Side-chain replacements in a nanobody against a plant APC4 WD40 protein

The target is the anaphase-promoting complex subunit 4 WD40 domain-containing protein of flowering plants (Mesangiospermae), possibly a single domain of it.

Target sequence: MEGIRYYEKGALALSGMPDAQSKPVLLCSLNDNTVRLYDLPSFSDRGRIFSKQEIRAIQAGPGGLFFTGDGTGELKVWQWVIDGSQTK

Starting nanobody, numbered sequentially along the chain: QVQLVESGGGLVQAGGSLRLSCAASRSVIKLIELGWYRQAPGKQRELVADITIDGSINYADSVKGRFTIARDNAKNTAYLQMNSLKPEDTAVYYCNAQLREGVFRILWGQGTQVTVSS

All structures and binding outcomes here are computed predictions, not measurements.

Were the binder to take on V103->M and R105->S, the predicted result would be weaker binding. Both positions lie in CDR3, where the valine touches target V77 and Q79 and the arginine lies against target Q79 and V81. Serine may be too short to cover that surface, but the candidate cannot be placed reliably, so its contacts are unknown.

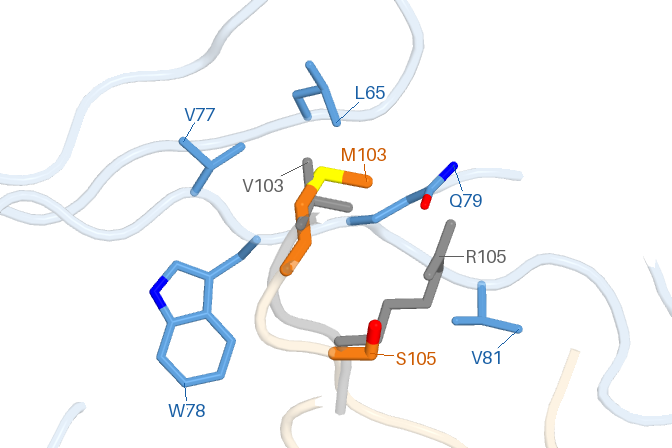
V103->M and R105->S near target V77, Q79 and V81, with old side chains gray, new ones orange and target residues blue. Here and below, any dashes link polar atoms that lie close in one sampled model; the text goes by what most predictions agree on, which may be fewer bonds.

The pairing of D50->E in CDR2 with Q98->R in CDR3 is predicted to reduce affinity. Binder D50 only grazes target F50, whereas Q98 hydrogen-bonds to that residue's backbone and rests against target W78. The new arrangement is uncertain, though a longer, charged arginine could struggle to preserve that bond.

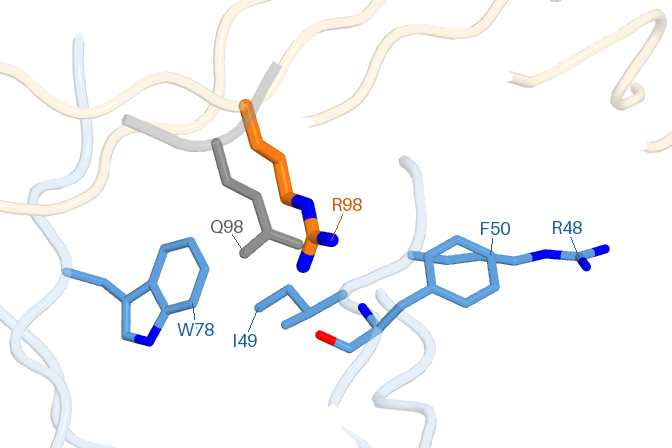
Q98->R beside target R48, I49, F50 and W78.

The candidate with V103->I and R105->K is expected to bind about as strongly as the starting design, which is retained. Both replacements conserve the chemistry facing target V77, Q79 and V81, one branched and hydrophobic, the other long and positive. This may explain the tolerance, although no dependable structure emerges.

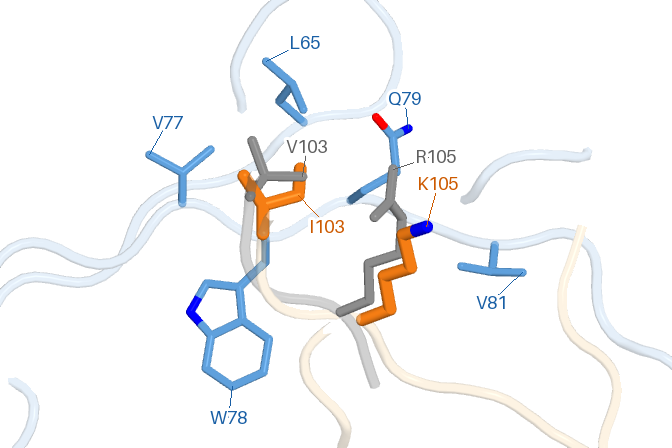
V103->I and R105->K near target V77, Q79 and V81.

With F104->W and R105->I, the binder ends up with better predicted binding, and both replacements are carried forward. Like the phenylalanine, W104 lies against target K76, V77 and W78 and forms backbone-to-backbone hydrogen bonds with V77 and Q79. I105 still meets target Q79 and V81, while binder L107 loosens its contact with V81. The larger ring may bury more surface, or isoleucine may favor an extended backbone, but their contributions cannot be separated.

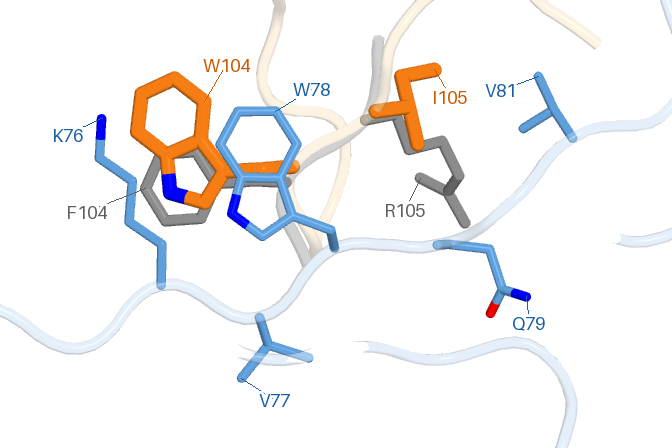
F104->W and R105->I along target K76, V77, W78, Q79 and V81.

With D50->Y and V103->L included, the binder is expected to track the best design so far closely, and neither is kept. The aspartate hardly reaches target R48, while the tyrosine settles against target F50. Leucine repeats the valine's contacts with target V77 and Q79. The added aromatic contact brings no evident net benefit.

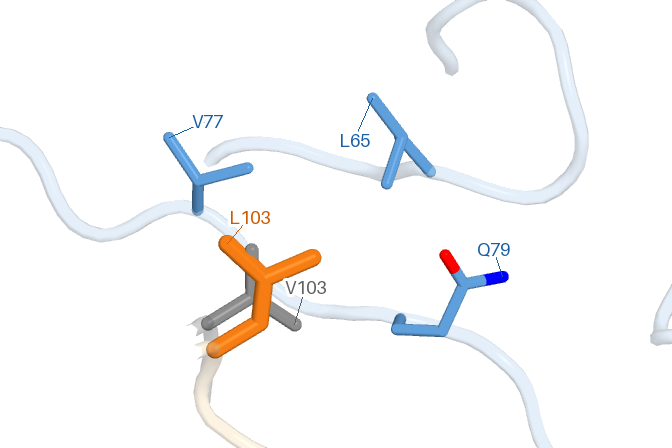
V103->L beside target L65, V77 and Q79.

For N96->E and I105->L, both in CDR3, computed binding is far worse than that of the best design so far. N96 only brushes target R48, and I105 covers target Q79 and V81. A glutamate near an arginine looks attractive and leucine seems a mild change, so the old contacts do not explain the loss, and the new ones are unresolved.

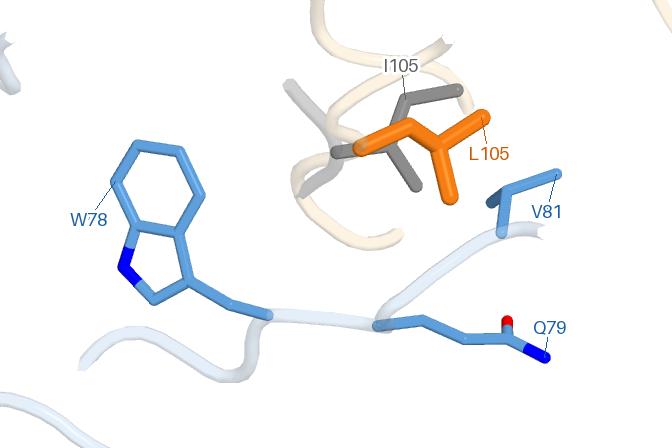
I105->L near target W78, Q79 and V81.

Were the binder to adopt E33->L in CDR1 and W104->E, a loss of binding would be expected. E33 touches target F50, and W104 spreads across target K76, V77 and W78. The candidate has no trustworthy placement, but any attraction between glutamate and K76 plausibly fails to repay the loss of a broad aromatic surface.

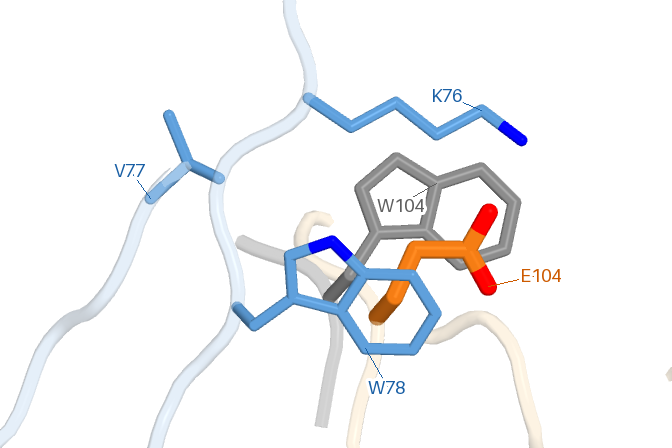
W104->E beside target K76, V77 and W78.

The combination of I106->S and L107->F in CDR3 is predicted to reduce affinity sharply. I106 sits in a hydrophobic patch formed by target L37, I49 and W78, while L107 only skims target V81 and D83. A small polar serine would leave the patch poorly covered, a reasonable suspicion that the uncertain structure cannot confirm.

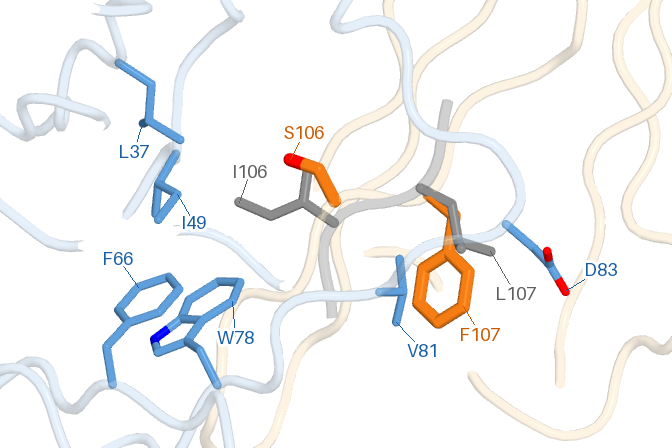
I106->S and L107->F laid onto the earlier design's pose, near target L37, I49, W78, V81 and D83.

The I105->M and I106->V candidate probably binds less strongly, according to the prediction. Both side chains stay hydrophobic, but valine offers target L37, I49 and W78 one carbon fewer, and methionine brings more flexibility beside target Q79 and V81. Either could matter, and the new contacts remain undetermined.

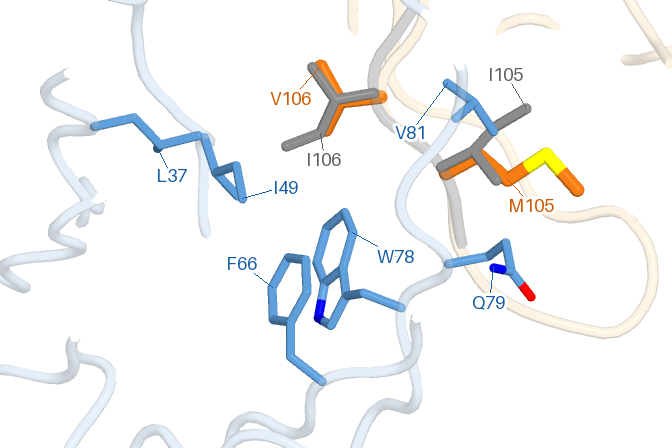
I105->M and I106->V near target L37, I49, W78, Q79 and V81.

As for E33->I and W104->A, the binder ends up with much worse predicted binding. Position 33 becomes hydrophobic beside target F50, and position 104 loses the ring that meets target K76, V77 and W78. No reliable structure results. Alanine can still make backbone hydrogen bonds, so the loss would fit a need for side-chain bulk to support them.

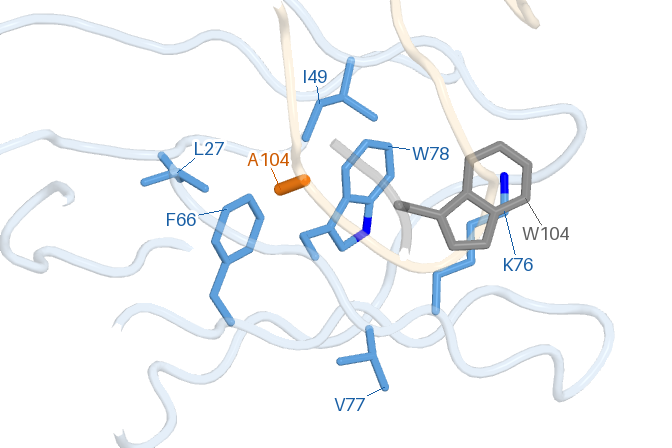
W104->A laid onto the earlier design's pose, near target K76, V77 and W78.

With D50->Y and Q98->L, the binder is expected to underperform the best design so far. The tyrosine again meets target F50. Leucine keeps the glutamine's contact with target W78 but loses both its contact with I49 and its hydrogen bond to the F50 backbone, while binder I105 slips from target Q79. Since D50->Y appeared earlier in a neutral candidate, Q98->L is the likelier cause.

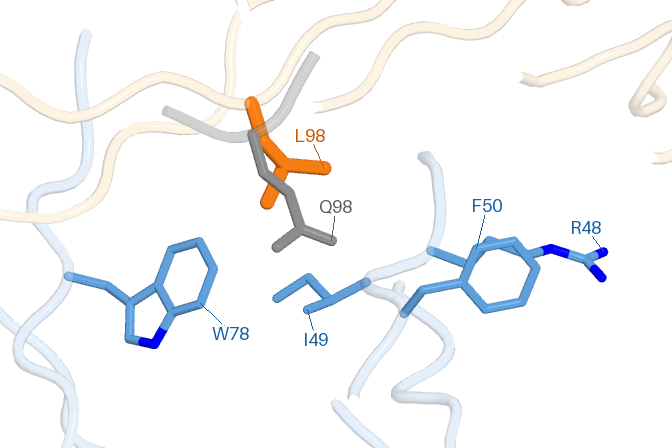
Q98->L beside target R48, I49, F50 and W78.

For T52->D in CDR2 and I106->N, modelled binding is weaker than that of the best design so far. T52 rests against target F50, and I106 against target L37, I49 and W78. Although the candidate's position is unclear, both replacements bring more polar groups to hydrophobic surfaces, where shedding their water would be costly.

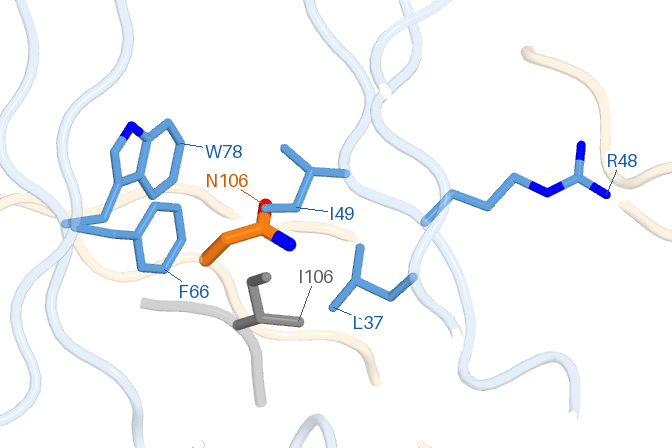
I106->N near target L37, I49 and W78.

Were the binder to take on N58->Q in CDR2 and V103->E, the predicted result would be a large loss of binding. N58 makes only slight contact with target R48, while V103 lies against target V77 and Q79. A carboxylate may be unwelcome where isoleucine and leucine were tolerated, but there is no firm structure to check this against.

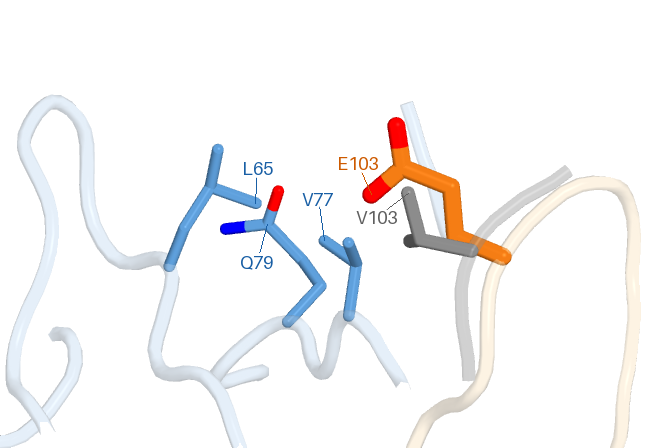
V103->E beside target L65, V77 and Q79.

Together, Q98->L and I105->L are predicted to reduce affinity greatly. Leucine at 98 cannot make the glutamine's hydrogen bond to the backbone of target F50, and leucine at 105 alters the shape facing target Q79 and V81. Both candidates carrying I105->L fare very poorly, but each has a second replacement and neither yields dependable contacts.

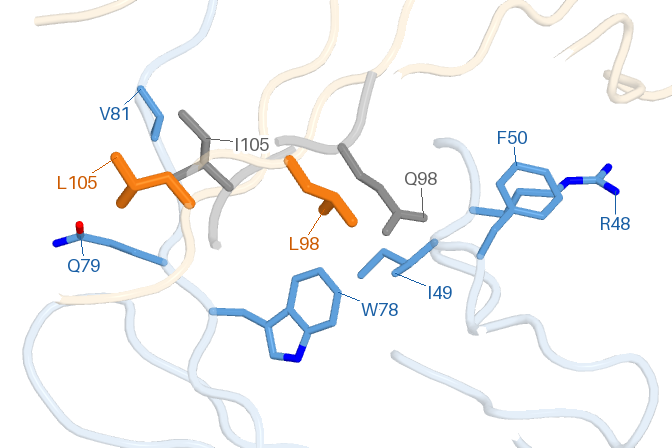
Q98->L and I105->L near target I49, F50, W78, Q79 and V81.

The I105->K and I106->L candidate is predicted to bind more strongly and becomes the best design so far. Lysine keeps the contacts with target Q79 and V81, presumably through its hydrocarbon stem. L106 retains target L37 but gives up I49 and W78, and binder L107 regains its contact with V81. In this design, binder D50 also forms a salt bridge with target R48. The gain may reflect a resettling of the interface, since the replaced residues acquire no new partners.

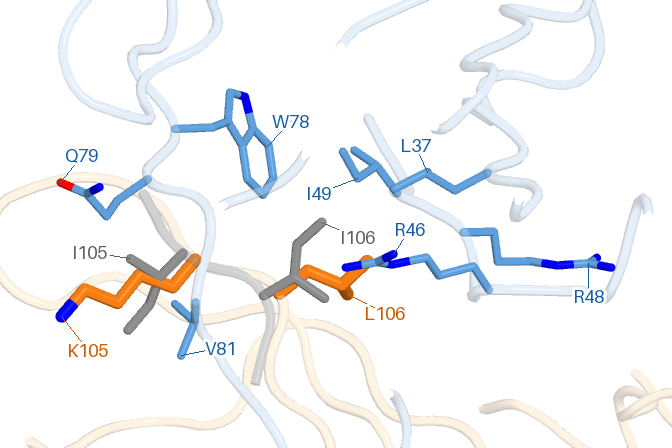
I105->K and I106->L near target L37, I49, W78, Q79 and V81.

With Q98->D and W104->V, the binder ends up binding far worse in the prediction. Aspartate is shorter than the glutamine that reaches the backbone of target F50, and valine is much smaller than the ring lying against target K76 and W78. Two likely anchors may be weakened at once, though the candidate cannot be positioned with confidence.

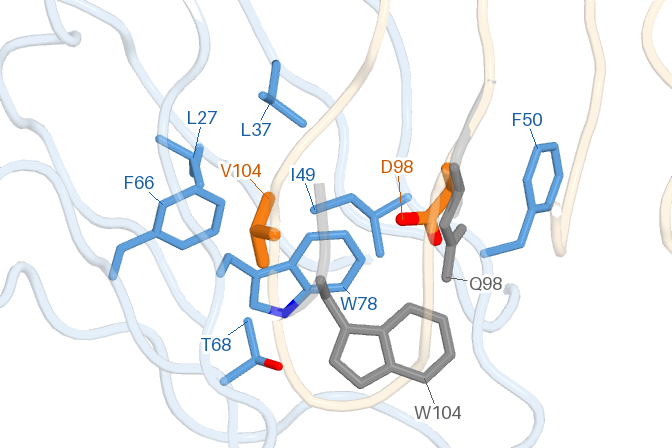
Q98->D and W104->V laid onto the earlier design's pose, near target I49, F50 and W78.

With D50->M and L106->D included, the binder is expected to fall far behind the best design so far. Methionine cannot keep the salt bridge to target R48, and aspartate brings a charge to the site where leucine meets target L37. Either could be costly, and the resulting geometry is uncertain.

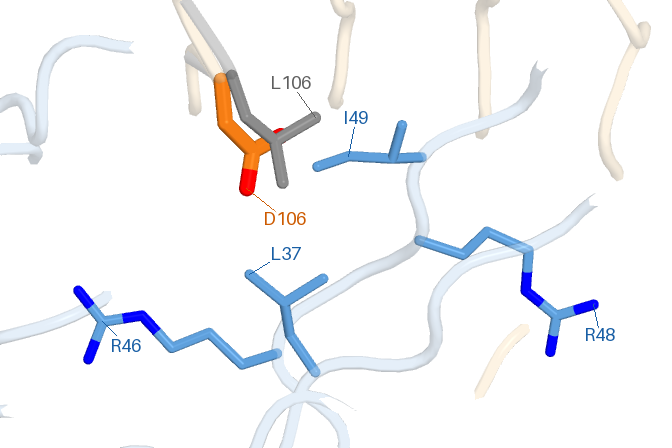
L106->D laid onto the earlier design's pose, near target L37, R46, R48 and I49.

For E33->D and V103->R, computed binding is better than that of the best design so far, and both are kept. D33 still touches target F50. R103 preserves the valine's contacts with target V77 and Q79, extends to L65 and adds a hydrogen bond to Q79. Elsewhere, binder L106 gains target R48 and framework W108 loses target S85. Arginine's long stem and hydrogen-bonding tip offer a plausible explanation, though D33 may contribute.

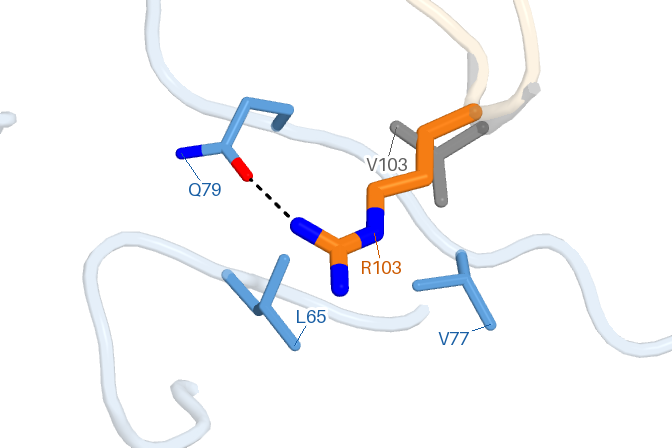
V103->R beside target L65, V77 and Q79.

Were the binder to adopt T52->I and Q98->I, the predicted result would be weaker binding. I52 touches target F50 as the threonine did. I98 keeps target W78 but loses I49 and the hydrogen bond to the F50 backbone. Binder R103 also parts from target V77, and binder L106 from target L37 and R48, suggesting that Q98 helps hold the whole loop in place.

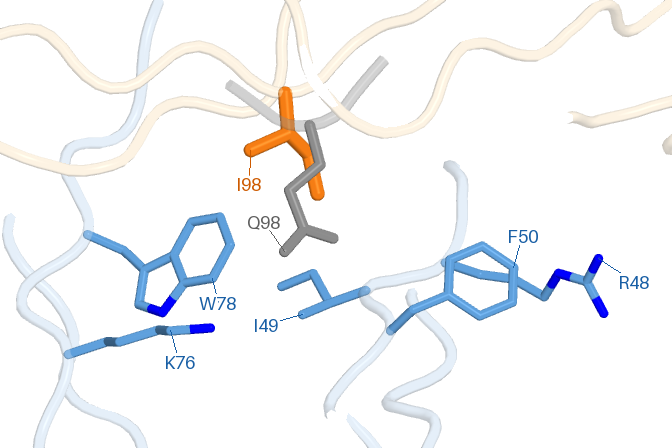
Q98->I near target I49, F50 and W78.

The best design overall carries E33->D, V103->R, F104->W, R105->K and I106->L. It is predicted to bind far better than the starting nanobody, with moderate confidence in the modelled interface.

Final sequence: QVQLVESGGGLVQAGGSLRLSCAASRSVIKLIDLGWYRQAPGKQRELVADITIDGSINYADSVKGRFTIARDNAKNTAYLQMNSLKPEDTAVYYCNAQLREGRWKLLWGQGTQVTVSS

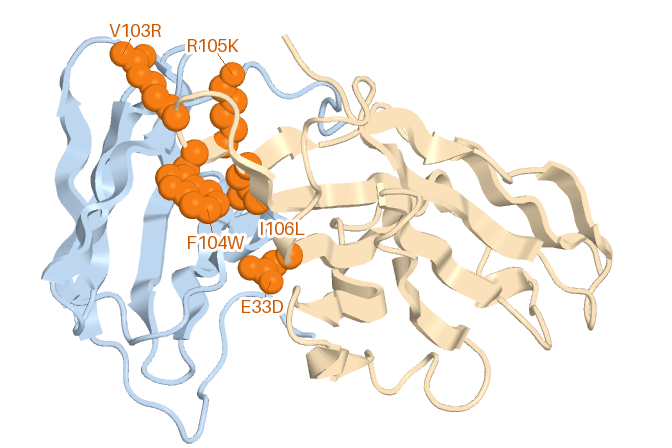
The final complex, with the target pale blue, the binder pale orange and side chains that differ from the start as orange spheres.

The predictions favor a CDR3 that pairs its backbone with the target strand at V77 and Q79, with a large aromatic at binder position 104, here tryptophan, against target K76 and W78. They favor glutamine at 98, which hydrogen-bonds to the backbone of target F50, and a hydrophobic leucine or isoleucine at 106 against target L37. Arginine suits 103, where it reaches target L65 and bonds to Q79, and lysine or isoleucine suits 105, beside target Q79 and V81.

Around this core, the favored design presents D33, D50 and T52 to target F50, with D50 also pairing with target R48. Its framework residues Y37, Q44, R45 and W108 meet the target between S42 and G47, the last three through hydrogen bonds to the target backbone.

The predictions disfavor replacing Q98, small or acidic residues at 104, smaller or polar ones at 106, glutamate at 103 and leucine at 105. Because every candidate carries two replacements, these preferences are inferred from pairs and are firmest where the same pattern recurs.